Shaping a nanobody against a MalT-like TPR protein

The target is a MalT-like TPR region domain-containing protein from unclassified Euryarchaeota, possibly just one domain of it.

Target sequence: MAYGLIGVSGDYAEKGMLREALDSAEKGLSLAEQLDEKLLISLSHNNMGVIMGKKSLWEKADECFNTSIRIASEIGGIERLANAHVDYAKMLKEKGDLREAKTQYRNALKGYMKIGNKMKIKEIMYDLAGIERKV

Starting nanobody (VHH): QVQLVETGGGLVQPGGSLKLSCAASGSNFRLYFMGWYRQAPGKQRELVATMLSDDFTLSEDSVKGRFTISRDNAKNTVYLQMNSLKPEDTAVYYCNALVRRGILLDYWGQGTQVTVSS

Predicted structure:
Amino acid sequence: MAYGLIGVSGDYAEKGMLREALDSAEKGLSLAEQLDEKLLISLSHNNMGVIMGKKSLWEKADECFNTSIRIASEIGGIERLANAHVDYAKMLKEKGDLREAKTQYRNALKGYMKIGNKMKIKEIMYDLAGIERKV
Amino acid sequence: QVQLVETGGGLVQPGGSLKLSCAASGSNFRLYFMGWYRQAPGKQRELVATMLSDDFTLSEDSVKGRFTISRDNAKNTVYLQMNSLKPEDTAVYYCNALVRRGILLDYWGQGTQVTVSS
């Protein structure tokens, strides 16, 4: 149930249906907290951060991403942590904060190098190249 | 098309040094992400070092402090300076160029053998 709500939230956000996305993410977070499923709690905060960023609510987005990152770090969830850094970097790029976006991308690369996710390394290198060349 | 040619491999004793070179064809070398990978016998190819910008490189932990990637855009060449070589560094070393043309494209050299043996 909680995982399904969190997944649906992401789908709504991709479609620009931000009210529905947030409603699903909040319900998913509540269930994940009741179950003490820390990976899902981290993912829920990540998805809420993405939604807040699409709404240009930058301070709330920062809070959500930092919460997601903190939880992922505390539980040693290297992949969850790297994924959170990527999504935060993408939001920061949309905001125009290219310096901090680069920092978040670089942190994600360190994590994906540790777990050997070659496809993610290439994807992040591609995104980072766009930022480096524009600056 | 991007063509990559590696040179500088060889046999060296533990503790020794080698400098690999990779010459790239093409007019937009400055825009390529240049990197070095290696493949030891029976293992998958793995990233050794990559240069994402003039001020940012990424290296595998096992080579940090020993290997340095650099590039010369005027010569369309990327280098890998390898110091304090160990037997576990024995592998075929491949040059890689990542090029963004709407999608991300990989180009690979033929590889150069590095053997560290007493």
């Amino acid at each position: 149930m909680a995982y399904g709500l969190i997944g649906v939230s992401g789908d709504y956000a991709e479609k620009g249906m931000l009210r529905e996305a947030l409603d699903s993410a909040e319900k998913g977070l509540s269930l994940a907290e009741q179950l003490d499923e820390k990976l899902l709690i981290s993912l829920s905060h990540n998805n809420m951060g993405v939604i807040m960023g699409k709404k240009s609510l930058w301070e709330k987005a920062d809070e959500c991403f930092n919460t997601s990152i903190r939880i992922a770090s505390e539980i040693g969830g290297i992949e969850r942590l790297a994924n959170a850094h990527v999504d935060y970097a993408k939001m920061l790029k949309e905001k125009g904060d290219l310096r901090e976006a680069k920092t978040q991308y670089r942190n994600a690369l360190k994590g994906y190098m540790k777990i050997g996710n070659k496809m993610k390394i290439k994807e992040i290198m591609y995104d980072l190249a766009g930022i480096e060349r524009k600056v | 098309q991007v063509q990559l040619v590696e040179t500088g491999g060889g046999l060296v004793q533990p503790g020794g040094s080698l400098k690999l070179s990779c010459a790239a064809s093409g007019s937009n070398f400055r825009l390529y992400f240049m990197g070095w990978y290696r493949q030891a016998p029976g293992k998958q190819r793995e990233l050794v070092a990559t240069m994402l910008s003039d001020d940012f490189t990424l290296s595998e932990d096992s080579v940090k402090g020993r290997f340095t990637i650099s590039r010369d855009n005027a010569k369309n060449t990327v280098y890998l300076q390898m110091n304090s070589l160990k037997p576990e560094d024995t592998a075929v070393y491949y040059c890689n160029a990542l090029v963004r043309r709407g999608i991300l494209l990989d180009y690979w050299g033929q590889g150069t053998q590095v053997t560290v043996s007493s």

The site is helical. Target Leu109, Met113, Met125, Tyr126, Leu128 and Ala129 offer a largely nonpolar surface among charged residues, including Arg106, Lys122, Glu132 and Arg133. Numbering is sequential along each chain and follows no antibody scheme.

Every structure and outcome here is computed, with nothing measured in a lab. Each design is built on and compared with the current lead, initially the starting nanobody.

1. F56R replaces a CDR2 ring resting against target Arg106, and G102P a CDR3 glycine whose backbone hydrogen-bonds to target Tyr126. There is reason to expect that these swaps weaken binding, and they are dropped. No reliable pose emerges. The new arginine may repel target Arg106, while proline restricts the backbone and lacks an amide hydrogen to donate.

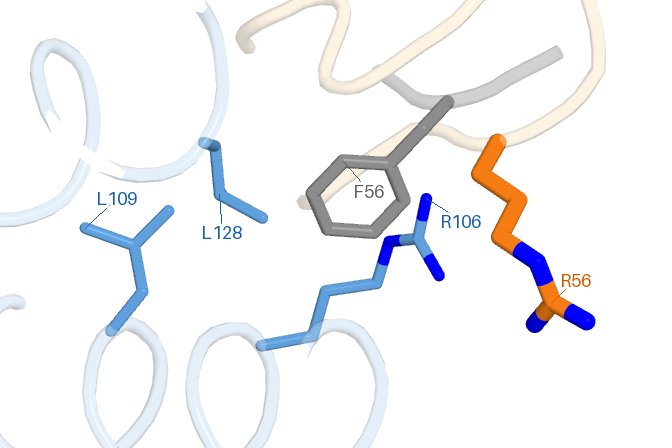
F56R near target Arg106, Leu109 and Leu128, with the old side chain gray, the new one orange and target residues blue. Dashes in these pictures mark polar contacts in a single prediction; the text counts only contacts that most of the models share.

2. D55Y and F56L change two contacts with target Arg106, a salt bridge and a packed ring. If you make both, predicted binding goes down, so the current lead stays. The binder's placement is uncertain, but losing both a negative charge and an aromatic face plausibly leaves that arginine poorly partnered.

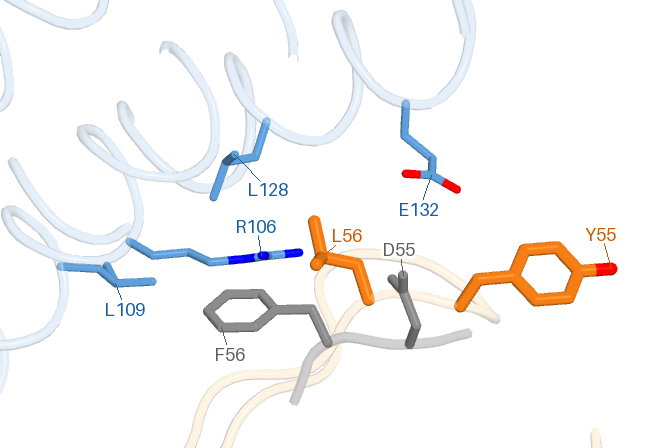
F56L and D55Y near target Arg106, Leu109, Leu128 and Glu132.

3. L52Q and L58V replace CDR2 leucines, the first touching target Met125, the second target Leu109 and Met113. Following these swaps, the modelled complex shows improved binding, and this becomes the current lead. Binder Gln52 hydrogen-bonds to the backbone of target Leu128 and meets Glu132, while binder Val58 lies against target Leu109 and Lys110. Binder Arg100 gains a hydrogen bond to the target Tyr126 backbone. The added bonds may outweigh a new approach of like charges, binder Lys64 and target Lys110.

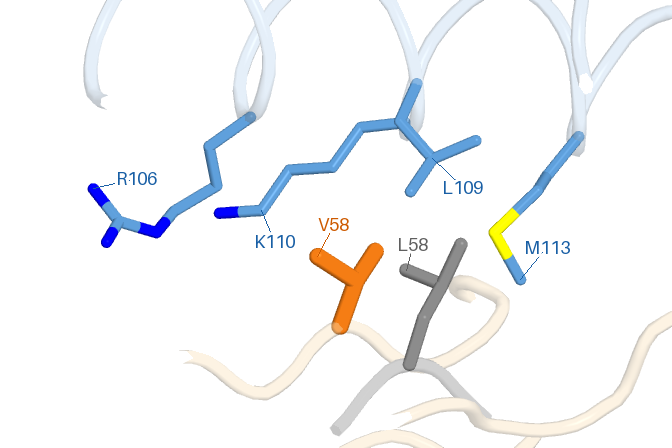
L58V near target Leu109, Lys110 and Met113.

4. R100N and G102N alter two CDR3 residues that hydrogen-bond to target Tyr126. The arginine also contacts target Ala129, Gly130 and Arg133. The swaps leave the predicted hold far looser and are discarded. No pose is dependable, but asparagine probably lacks arginine's reach and may crowd the space glycine occupies.

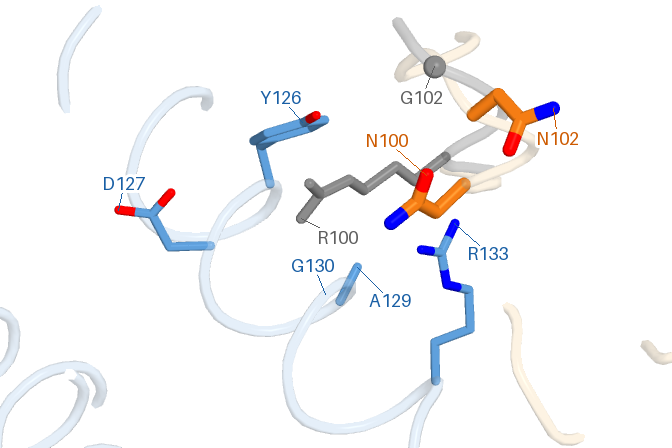
R100N and G102N near target Tyr126, Ala129 and Arg133.

5. F33K replaces a CDR1 ring lying on target Leu128 and Ala129, and F56Y adds a hydroxyl to the ring beside target Lys102, Arg106 and Leu128. We can expect much weaker binding, so neither is kept. The new contacts are unknown. Putting a charge against nonpolar residues is a likely cost, though the tyrosine may contribute.

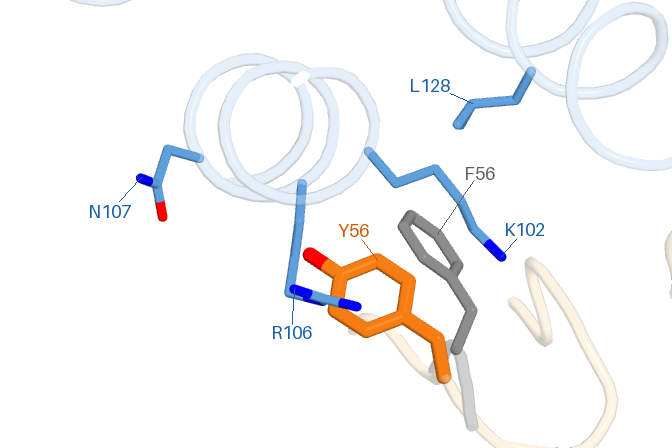
F56Y laid onto the earlier pose, near target Lys102, Arg106 and Leu128.

6. F33L changes the same ring on target Leu128 and Ala129, while L104M replaces a CDR3 leucine against target Lys122 and Tyr126. Make these swaps and computed binding drops sharply, so the current lead stands. The complex cannot be modelled with confidence. Both replacements are nonpolar, which suggests that shape matters at one or both positions.

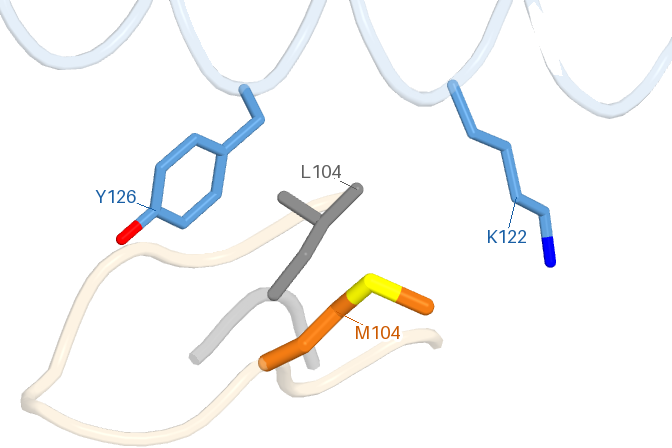
L104M laid onto the earlier pose, near target Lys122 and Tyr126.

7. V58G removes a side chain touching target Leu109 and Lys110, and L98M changes a CDR3 contact with target Met125. Afterwards the complex shows severely impaired predicted binding, and the pair is set aside. With no settled pose, we can only infer that glycine leaves a gap, or that flexible methionine fits less snugly than leucine.

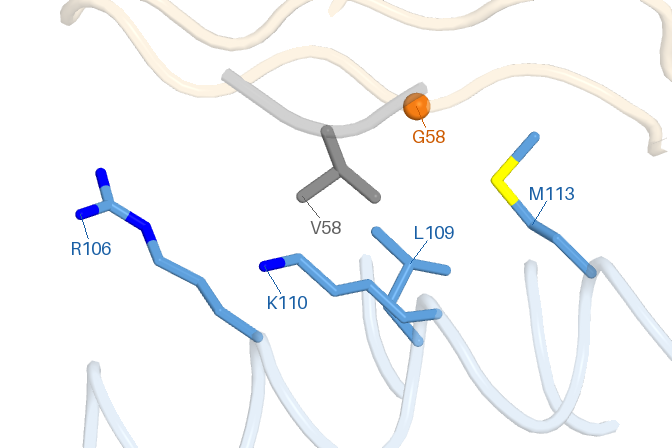
V58G near target Leu109, Lys110 and Met113.

8. F56Y again modifies the ring beside target Lys102, Arg106 and Leu128, now with I103L at a CDR3 residue that only grazes target Tyr126. This leaves the modelled hold much looser, with no trustworthy pose, and neither swap stays. Both designs containing binder Tyr56 fare badly, hinting that its hydroxyl fits poorly, although neither isolates it.

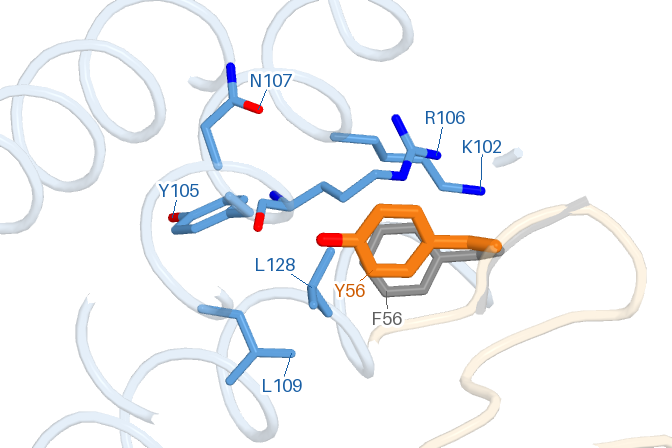
F56Y laid onto the earlier pose, near target Lys102, Tyr105, Arg106 and Leu128.

9. R101S shortens a CDR3 residue that brushes target Arg133, and L104D replaces the leucine against target Lys122 and Tyr126. There is reason to expect weaker binding, so the current lead remains. The geometry is unresolved. Aspartate could in principle pair with the lysine, but that may not repay the loss of nonpolar packing.

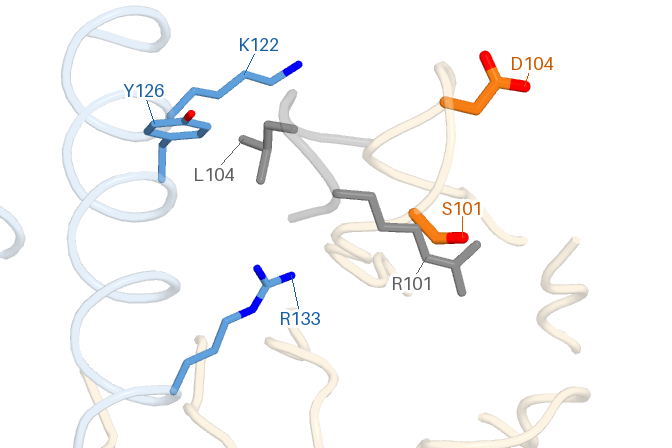
L104D and R101S laid onto the earlier pose, near target Lys122, Tyr126 and Arg133.

10. G102A adds a methyl where the binder backbone bonds to target Tyr126, and L104H again changes the contact with target Lys122 and Tyr126. If you make both, predicted binding falls, and they are left behind. No clear pose is found. Alanine may constrain the loop, or the more polar histidine may pack less well than leucine.

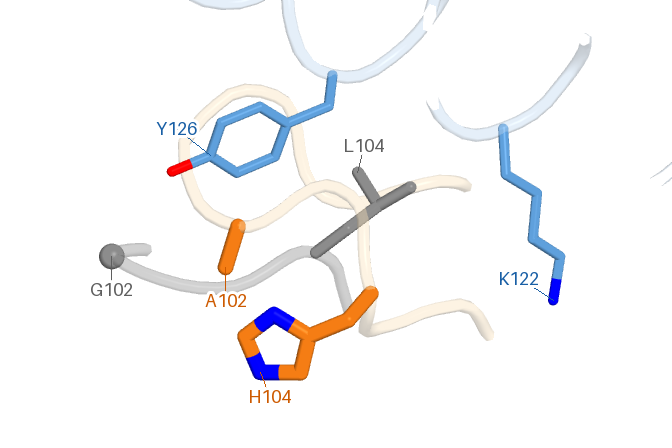
L104H and G102A laid onto the earlier pose, near target Lys122 and Tyr126.

11. D55G removes an aspartate that now scarcely reaches target Arg106, and L105S replaces a CDR3 leucine with no stable target contact. Following these swaps, computed binding improves, giving a new current lead in a shifted pose. Binder Gly55 has no steady partner, and binder Ser105 skims target Tyr126. Target Arg106 gains a hydrogen bond from binder Gln52 and a salt bridge from binder Asp54, while some contacts go, including binder Arg45's backbone bond to target Lys118. The benefit may be indirect, perhaps from a more flexible CDR2 settling around target Arg106.

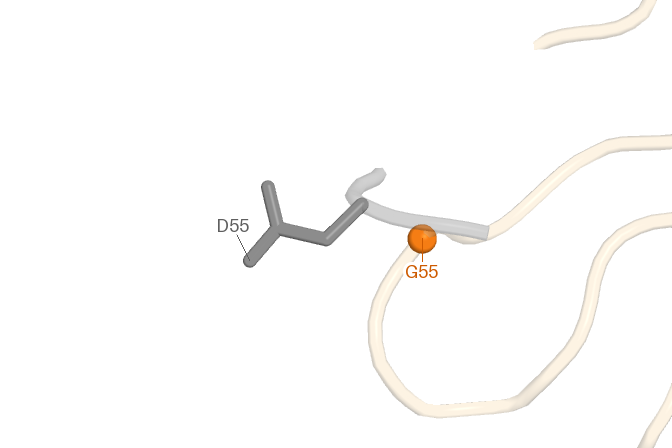
D55G with the old binder laid onto the new pose and no target residue close enough to draw.

12. I103R replaces a residue now lacking any consistent target contact, and S105G removes the serine skimming target Tyr126. The swaps leave the predicted hold tighter, and both carry forward. Neither new residue steadily touches the target, but binder Asn28, Leu31 and Tyr32 now meet target Val135. Contacts at the swapped positions do not explain the gain.

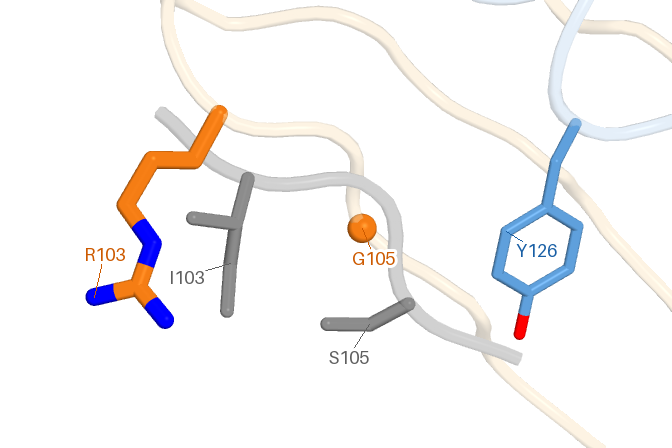
S105G and I103R near target Tyr126.

13. L31I in CDR1 and R101S in CDR3 change two residues now resting on target Val135. We can expect stronger binding, and this becomes the current lead. Neither replacement keeps a stable contact. Instead, CDR1 trades partners: binder Arg30 forms a salt bridge with target Glu132, and binder Tyr32 moves from target Val135 to Ala129 and Glu132. That exchange plausibly accounts for the improvement.

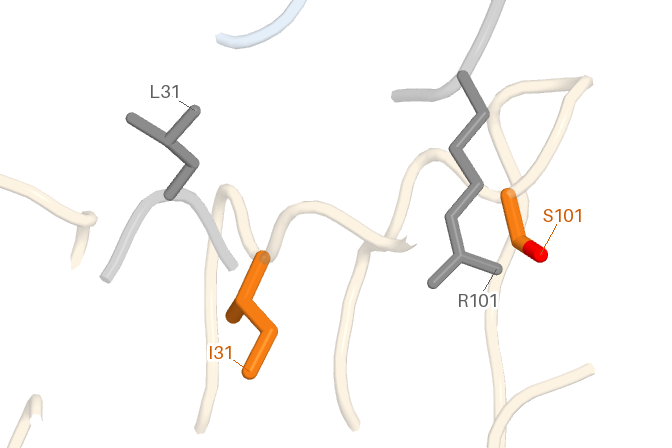
L31I and R101S with the old binder laid onto the new pose and no target residue close enough to draw.

14. I31L and G105L restore two starting leucines, replacing an isoleucine without a steady partner and a glycine now grazing target Tyr126. Make these swaps and predicted binding goes down steeply, so neither is retained. Binder Leu31 returns to target Val135, binder Leu105 finds no lasting contact, and binder Arg30 and Tyr32 lose target Glu132. This reversal supports the inference that the arrangement of CDR1 matters, without separating the two swaps.

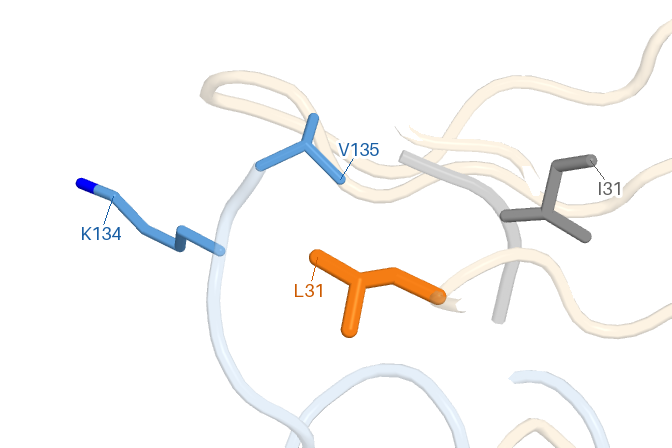
I31L with the old binder laid onto the new pose, near target Lys134 and Val135.

15. Q52L replaces the glutamine hydrogen-bonded to target Arg106, and G55D a glycine with no regular target contact. Following these swaps, modelled binding is greatly impaired, and the current lead is unchanged. The binder cannot be placed reliably. Leucine's side chain cannot make that bond, and aspartate may disfavor a loop shape that glycine permits.

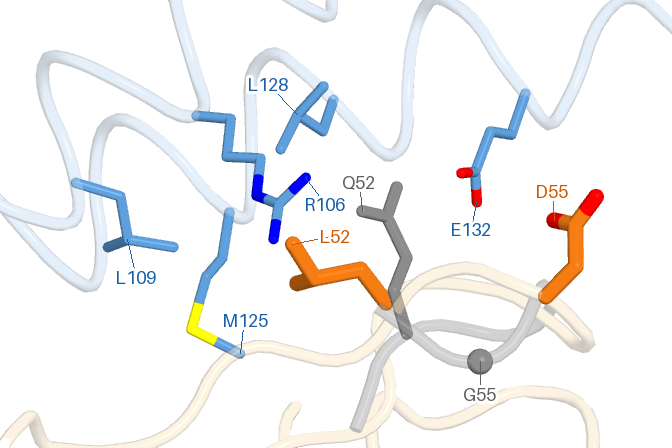
Q52L and G55D near target Arg106, Met125, Leu128 and Glu132.

16. F33Y adds a hydroxyl to the ring now on target Met125 and Leu128, and Q52K replaces the glutamine bonded to target Arg106. Together they leave the computed hold far looser and are rejected. The pose is doubtful, but lysine may repel the arginine, and the hydroxyl may be buried without a partner.

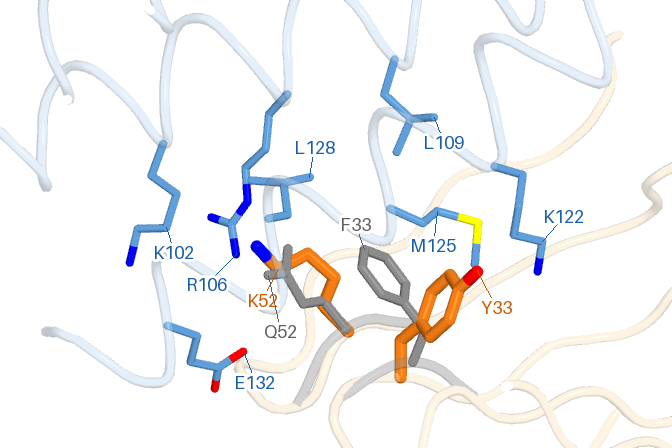
F33Y and Q52K laid onto the earlier pose, near target Arg106, Met125 and Leu128.

The best overall is design 13, which carries L31I, L52Q, D55G, L58V, R101S, I103R and L105G. Its interface is confidently modelled, and its predicted binding is far better than the starting nanobody's.

Final sequence: QVQLVETGGGLVQPGGSLKLSCAASGSNFRIYFMGWYRQAPGKQRELVATMQSDGFTVSEDSVKGRFTISRDNAKNTVYLQMNSLKPEDTAVYYCNALVRSGRLGDYWGQGTQVTVSS

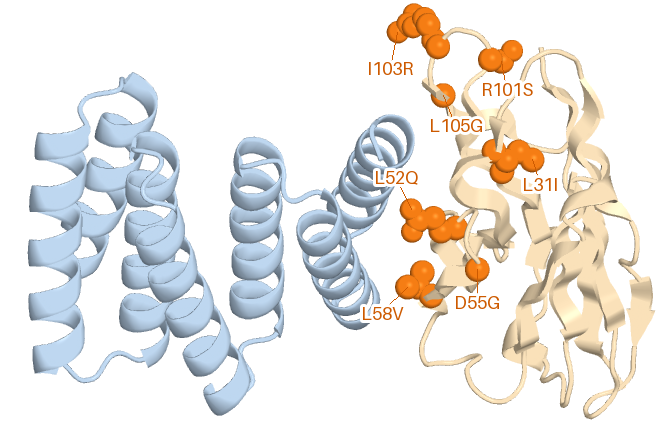
The final complex, with the target pale blue, the binder pale orange and side chains that differ from the start as orange spheres.

What does this target want from a binder? Because every swap comes paired with another, preferences at single positions remain inferences. The predictions first favor a well-fitted nonpolar center. Binder Phe33 covers target Met125 and Leu128, binder Leu98 and Leu104 both meet target Tyr126, and binder Val58 and framework Leu47 share target Met113. Binder Phe56 lays its ring against target Arg106 and Lys110.

Around that center, they favor polar partners for the target's charges. Binder Gln52 and Asp54 engage target Arg106, and binder Asp54, Asp61 and Asp106 pair with target Lys102, Lys114 and Lys122 respectively. Target Glu132 receives binder Arg30, Tyr32 and Ser53. Binder Arg100 stays against target Arg133 despite their like charges. Residues with little direct contact also appear to count, perhaps through loop shape: the favored binder has isoleucine at 31 and glycine at 55, 102 and 105.

The predictions argue against positive side chains at binder positions 52 and 56, which face target Arg106, against charge at the packing positions 33 and 104, and against stripping the side chain from 58 or shortening it at 100. Even conservative swaps call for caution, since every design that alters binder Phe33, Phe56, Leu98 or Leu104 is predicted to bind less well.